The starting design was a 69-residue minibinder that sat against the N-terminal helix of galactoside O-acetyltransferase from Bacillota and paired a short strand with one of the target's strands.

Target sequence: MIRKIMLKYLLNKSIKKGLKLGSDCRILGVPNFGSEPYLIKIGDRCTITSGVKFVNHDGGTWVFRREPQYNHIKKYGRIEIGSNCFIGINSIIMPNVKIGNNCVVGAGSIVTKDIPDNCVAVGSPAKVIMSLEEYIQKSEKNRTIFPEVLETSKREYLTNLFWGE

Starting binder: VKFMNDDEEKELVAAFLDYMKERGKDYTPESLKTDEGMDAFMAFLKKFGLFNPDMFGEDVEVEVKKPLQ

Folding the sequences together gives this model.
Amino acid sequence: MIRKIMLKYLLNKSIKKGLKLGSDCRILGVPNFGSEPYLIKIGDRCTITSGVKFVNHDGGTWVFRREPQYNHIKKYGRIEIGSNCFIGINSIIMPNVKIGNNCVVGAGSIVTKDIPDNCVAVGSPAKVIMSLEEYIQKSEKNRTIFPEVLETSKREYLTNLFWGE
Amino acid sequence: VKFMNDDEEKELVAAFLDYMKERGKDYTPESLKTDEGMDAFMAFLKKFGLFNPDMFGEDVEVEVKKPLQ
């Protein structure tokens, strides 16, 4: 599949530009590592999903920094993500953010502040809404039930489970 | 926003190969496995406004087994 080759190519380009990415990570779709990938560190066993954008500089300064007296005002920041994190689709990670270990960032979140270890954060701006332990317990309760041996395709099983056909 | 399916991917590659052939280069789908070929393909996508980050969808992933240097 050419899209997979393209993703690998684009990821390698970001690594060559200085992105630090740990082992056993899963990169889905094409995240946008931005213009300063050398300011991004991501630990081991992370999943970075499609459309995640890393923002290492504040472009809002363009409102005023074309003026000579303000042209020196440039704002950059690093982004750090620990190990074993999941960053949901289309999330935006702002400059100077540190996300700890074992975190879940919900889809479409805008992370403007640090997230402690073992947390689930969602929203715009992202807020911690539960601990990882709570998330595990709720996920167990709400899991999709599969038989030990699936006699049909996954598609057929899930279609019948949800729509009863 | 629309994710590109396999048929759309094949059509896009075919268009690229035809585009390159008109310019004296006989690329094949295997050429896209090389840096040179992928560079040319990315340039083609950019030239015609065909690159969109959403085209990959959730199904397309790369697993990083070791830290890349």
């Amino acid at each position: 599949m050419i899209r997979k080759i393209m993703l690998k190519y684009l990821l390698n380009k970001s690594i060559k530009k200085g992105l630090k990415l740990g082992s056993d990570c899963r990169i889905l779709g094409v995240p946008n590592f931005g213009s300063e990938p050398y300011l991004i560190k991501i630990g081991d066993r992370c999943t970075i999903t499609s459309g995640v954008k890393f923002v290492n500089h504040d472009g809002g300064t363009w409102v005023f920094r074309r003026e000579p007296q303000y042209n020196h005002i440039k704002k950059y920041g690093r982004i750090e993500i620990g190990s074993n994190c999941f960053i949901g689709i289309n999330s935006i990670i702002m400059p100077n953010v540190k996300i700890g270990n074992n975190c879940v960032v919900g889809a479409g979140s805008i992370v403007t502040k640090d997230i402690p270890d073992n947390c689930v954060a969602v929203g715009s701006p992202a807020k911690v809404i539960m601990s990882l332990e709570e998330y595990i317990q709720k996920s167990e309760k709400n899991r999709t039930i599969f038989p030990e041996v699936l006699e049909t395709s996954k598609r057929e099983y899930l279609t019948n489970l949800f729509w009863g056909e | 926003v629309k994710f590109m399916n396999d048929d759309e991917e094949k059509e896009l590659v075919a268009a690229f190969l035809d585009y390159m052939k008109e310019r004296g280069k006989d690329y094949t789908p295997e050429s896209l496995k090389t840096d040179e070929g992928m560079d040319a393909f990315m340039a083609f996508l950019k030239k015609f406004g065909l690159f969109n980050p959403d085209m990959f969808g959730e199904d397309v992933e790369v697993e990083v087994k070791k830290p890349l240097q």

The binder's helices and loops covered the target's I2, I5, M6, L7, Y9 and L10, while binder D6 and E9 formed salt bridges with target R3. Binder V60, V62 and V64 made backbone hydrogen bonds along the target from D24 to G29. All structures and binding changes here were predicted by computation, not observed in experiments.

## Design 1: M38Q and V60T

Binder M38, in the third helix, touched target I5, M6 and Y9, and loop residue V60 lay against target R3, K4 and L7. The design ranked worse and was dropped. No reliable pose emerged, so contacts could not explain why.

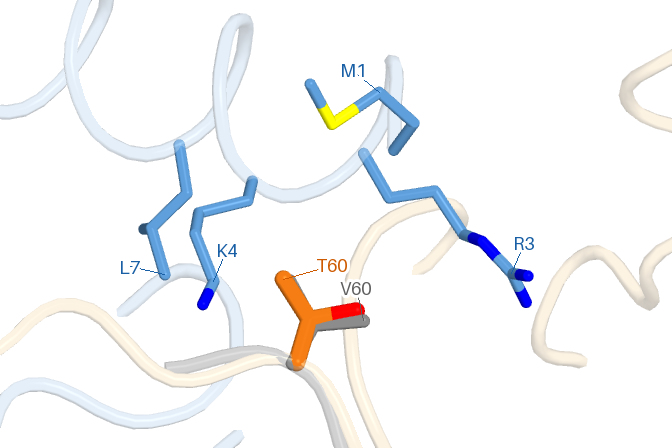
V60T near target M1, R3, K4 and L7, with the old side chain gray, the new one orange and target residues blue. In every panel, a dashed line is a polar contact in that particular model; only those that persist from model to model count as bonds in the text.

## Design 2: V13M and E61Q

Binder V13, in the first helix, touched target I2, while E61 on the strand formed a salt bridge with target R26. The swaps were predicted to be harmless but were not kept. M13 still met target I2, and Q61 lost the bridge but stayed against target L28, suggesting that the charge pair was dispensable.

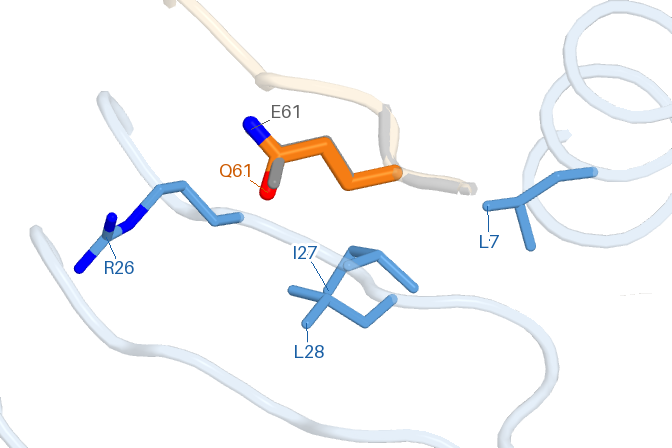
E61Q beside target R26, I27 and L28.

## Design 3: K46L and F56I

Binder K46, in the third helix, had no lasting contact, whereas loop residue F56 touched target R3, M6, L7, G29 and V30. This design ranked better and became the best design so far. L46 stayed clear of the target, and I56 kept all those partners except G29. A smaller, branched hydrophobe may have fitted better, though neither swap was tested alone.

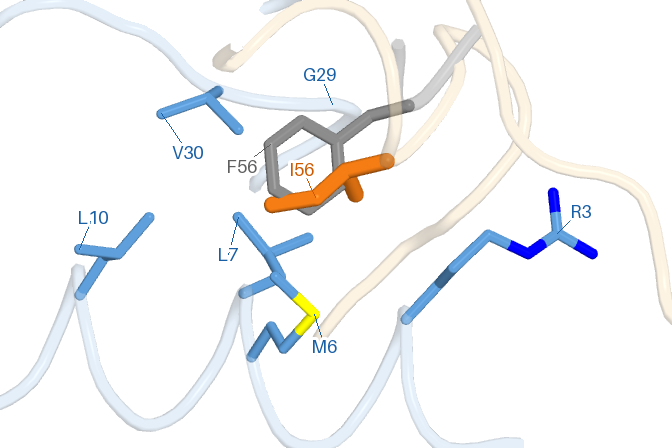
F56I among target R3, M6, L7 and V30.

## Design 4: E58P and V60T

In the binder loop before the strand, E58 touched target I89, and V60 touched target R3 and K4. The ranking hardly moved, and neither swap was kept. P58 only grazed the target. T60 retained the backbone bond to target G29 and added target L7, plausibly because threonine mimics valine's shape.

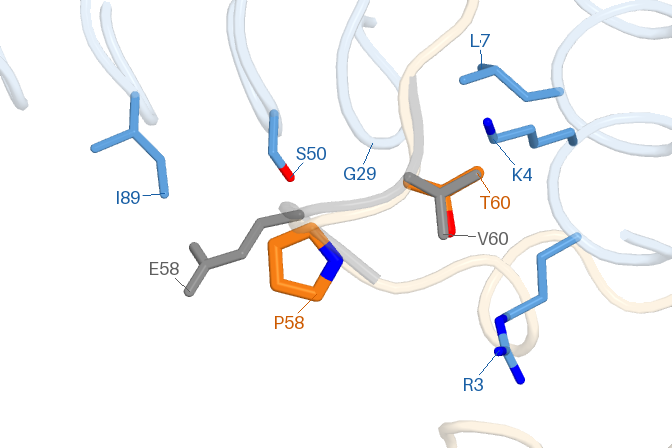
V60T and E58P with target R3, K4, G29, S50 and I89.

## Design 5: L45Y and I56Y

Binder L45, in the third helix, brushed target M6, and I56 rested on target R3, M6, L7 and V30. The pair was predicted to be very harmful and was discarded. There was no dependable pose, but two bulky, hydroxyl-bearing rings may have crowded this largely nonpolar surface.

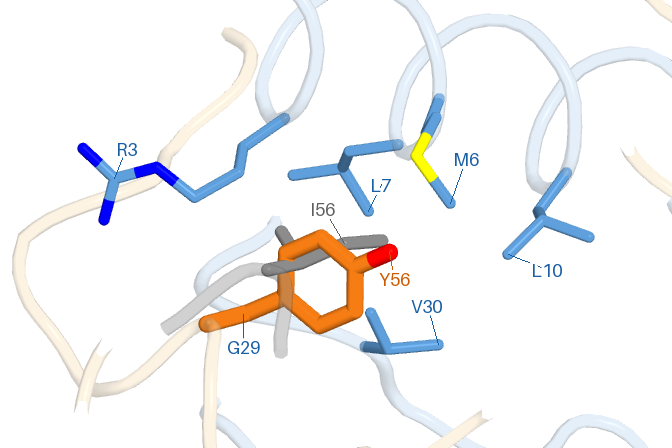
I56Y with target M6, L7, L10 and V30.

## Design 6: M38Q

Binder M38 still lay across target I5, M6 and Y9. Alone, the swap was predicted to be helpful, and it was carried forward. Q38 kept target I5 and hydrogen-bonded to target K8, something its amide does far better than methionine can. That bond may have outweighed the polar contacts lost elsewhere, at target I2 and R3.

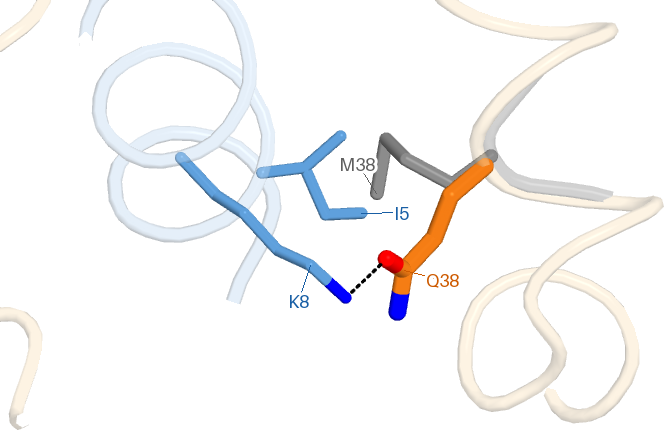
M38Q near target I5 and K8, with the old binder overlaid on the new pose.

## Design 7: L32M and I56M

Binder L32, in the second helix, touched target I5, and I56 now covered target M6, L7 and V30. The design ranked far worse and was dropped. M32 shifted to target M1, while M56 added target R3 and L10. Flexible methionines perhaps fitted less snugly than branched side chains, despite reaching further.

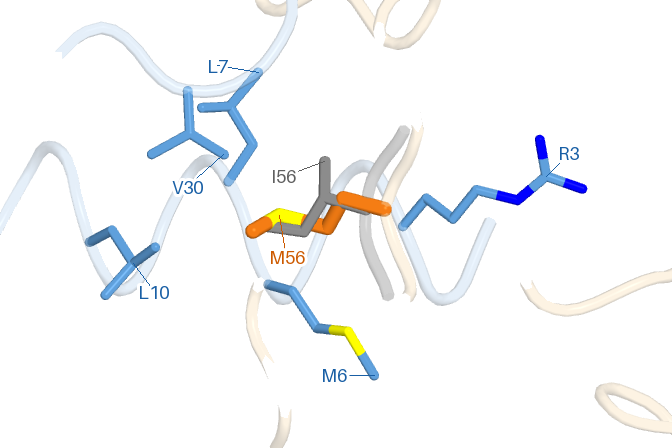
I56M among target R3, M6, L7, L10 and V30.

## Design 8: M4L

M4, in the binder's opening loop, leaned on target I2. Leucine was predicted to be harmless but was not adopted. It touched target I2 and R3, so one medium-sized hydrophobe apparently served as well as another.

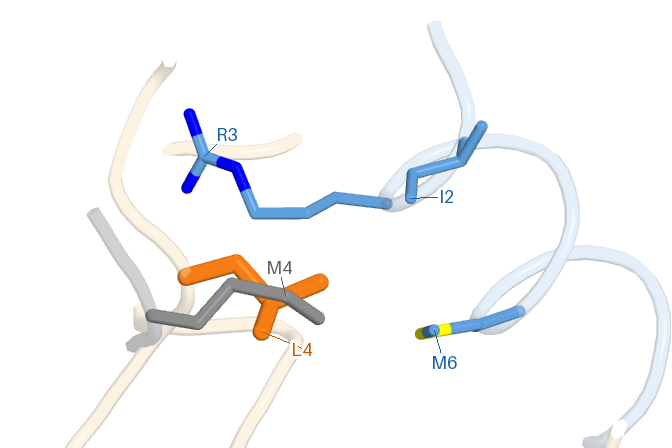
M4L beside target I2, R3 and M6.

## Design 9: M55F

Binder loop residue M55 contacted target M6. The design ranked level with the best design so far, which stood. F55 met the same partner, so the ring seemed to add little.

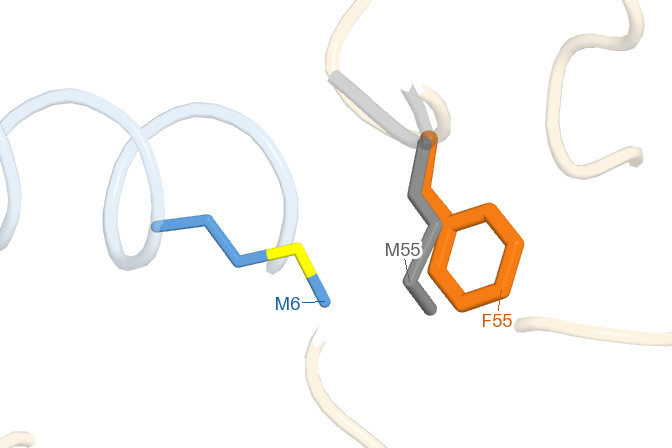
M55F next to target M6.

## Design 10: E58D, V60T and E63V

Binder E58 now touched target S50, V60 lay on target R3 and K4, and strand residue E63 sat near the like-charged target D24. Together the swaps ranked better, and all were kept. D58 hydrogen-bonded to target S50, T60 added target L7, and V63 skimmed target C25 and R26. The new bond and relief of charge repulsion were plausible causes, though their shares could not be separated.

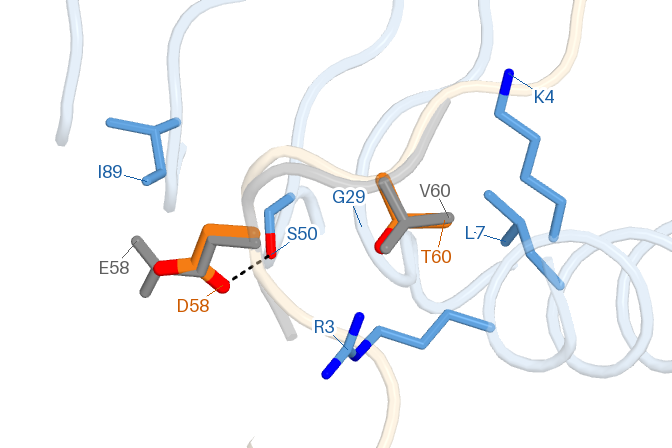
V60T and E58D with target R3, K4, L7 and S50.

## Design 11: L46G and L68R

Binder L46 had come to rest on target Y9, and L68, in the tail, touched target I15. These swaps were predicted to be harmful and were rejected. Neither new residue held a contact, and binder F51 also lost target Y9. Reduced hydrophobic cover was a likely cost, and glycine may have loosened the helix.

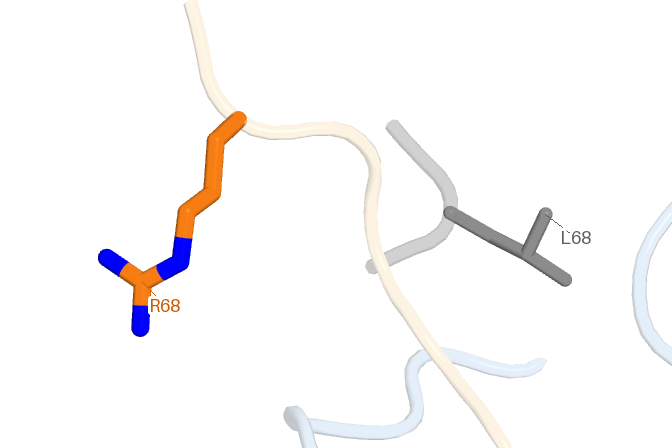
L68R with the old binder overlaid on the new pose and no target residue near enough to draw.

## Design 12: M42F, I56F and V63Y

Binder M42, in the third helix, touched target I5, M6 and Y9. I56 covered target M6, L7, G29 and V30, and V63 grazed target C25 and R26. The combination ranked far worse and was set aside. F42 traded target I5 for L10, F56 added target R3 and L10, and Y63 hydrogen-bonded to target D24. These contacts did not explain the drop, although three rings may have strained the fit.

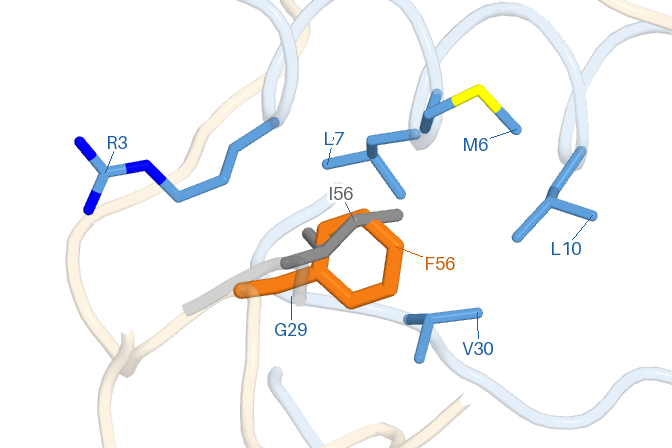
I56F among target R3, M6, L7, L10, G29 and V30.

## Design 13: E9T and V64I

Binder E9, in the first helix, paired with target R3 and hydrogen-bonded to the backbone of target M1 and I2. V64 made backbone bonds to target D24 and C25. Predicted to be harmful, the swaps were not kept. I64 preserved its bonds and gained target L11, but T9 merely touched target I2. Losing an acid at the positive end of the target helix was the likelier cause.

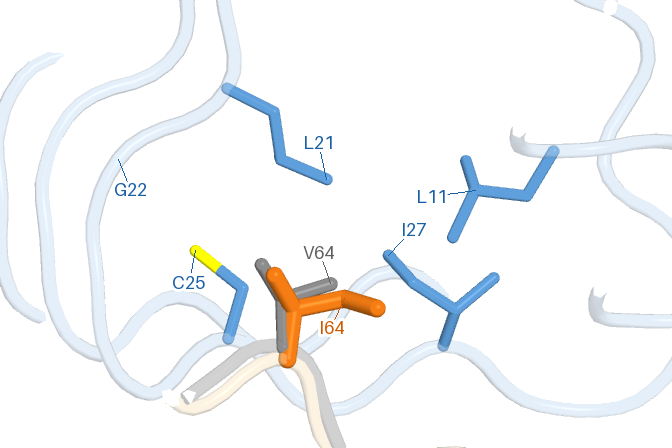
V64I near target L11, C25 and I27.

## Design 14: M4Y, P53I and V62D

In the binder's loops, M4 met target I2 and R3, and P53 met target L10. Strand residue V62 lay against target K4, L7 and K8. The design ranked far worse and was abandoned. It gave no trustworthy pose, so burial of aspartate's charge beside target L7 remained only one possible reason.

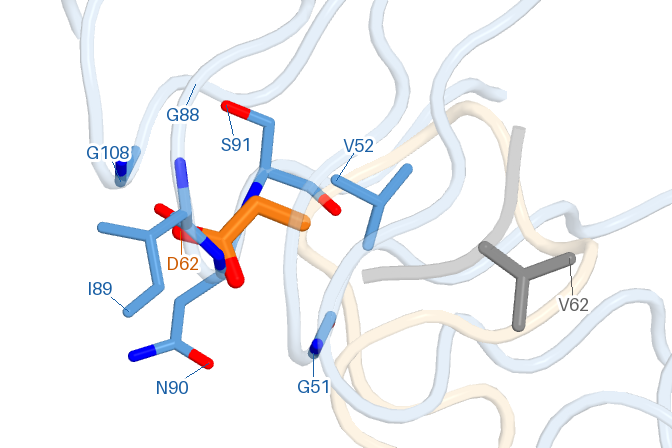
V62D, overlaid on the earlier design's pose, with target G51, V52, G88, I89 and N90.

## Design 15: F3P and M4L

Binder F3 had no stable contact, while M4 touched target I2 and bonded through its backbone to target R3. The pair was predicted to be helpful and was kept. P3 stayed off the target, and L4 retained only target I2, so contacts did not explain the gain. Since M4L alone had been neutral in an earlier design, proline may have helped by stiffening the loop.

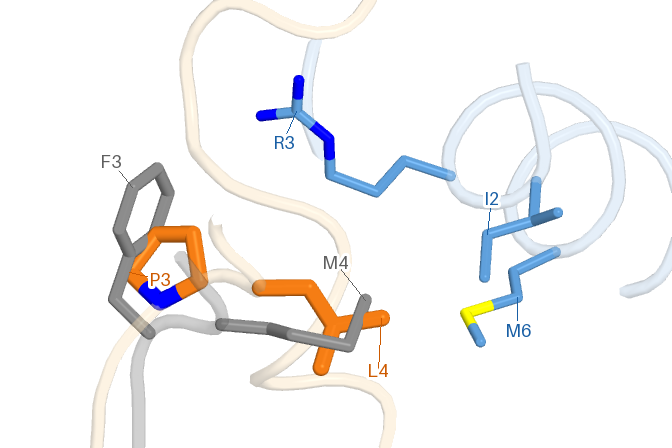
M4L and F3P near target I2, R3 and M6.

## Design 16: D35Q, N52S and K66N

Binder D35, in the third helix, formed a salt bridge with target K8. In the loops, N52 had no regular partner and K66 brushed target S23. The ranking was essentially unchanged, and the swaps were left out. Q35 hydrogen-bonded to target K8, perhaps standing in for the bridge, while S52 and N66 held no contacts.

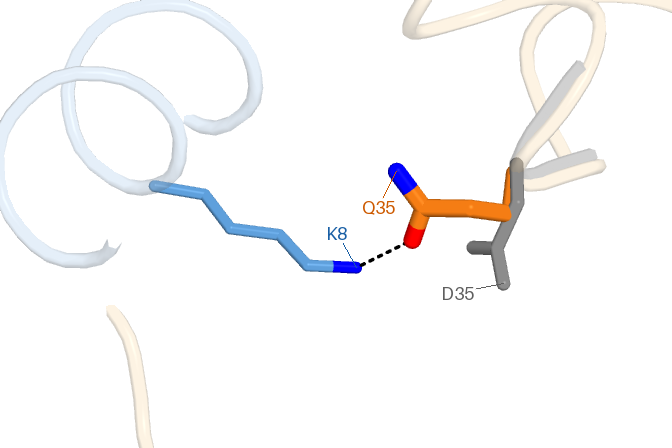
D35Q beside target K8.

## The resulting binder

Design 15 was the best overall. It carried F3P, M4L, M38Q, K46L, F56I, E58D, V60T and E63V, ranked far better than the start, and had a confidently predicted interface.

Final binder: VKPLNDDEEKELVAAFLDYMKERGKDYTPESLKTDEGQDAFMAFLLKFGLFNPDMIGDDTEVVVKKPLQ

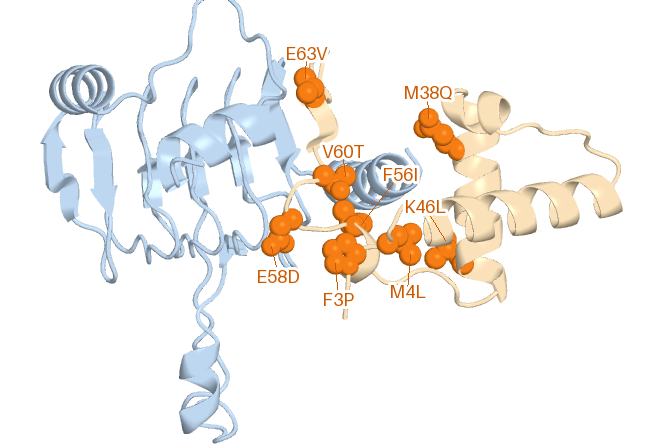
The final complex, with the target pale blue, the binder pale orange and side chains changed from the start as orange spheres.

The predictions favored hydrophobic cover for the target helix, supplied by binder L4, L32, F41, M42, L46, F51, I56 and L68. Around it they favored matched polar groups: an acid at binder position 9 for target R3, an amide at 38 for target K8, and a short acid at 58 for target S50. Binder positions 60 to 64 supplied backbone pairing, with valine at 62 and no acid at 63 facing target D24.

The things to avoid, each inferred from combined swaps, were aromatic or long side chains at binder position 56, added bulk at 42 or 45, a charge at 62, and loss of the acid at 9 or the leucines at 46 and 68.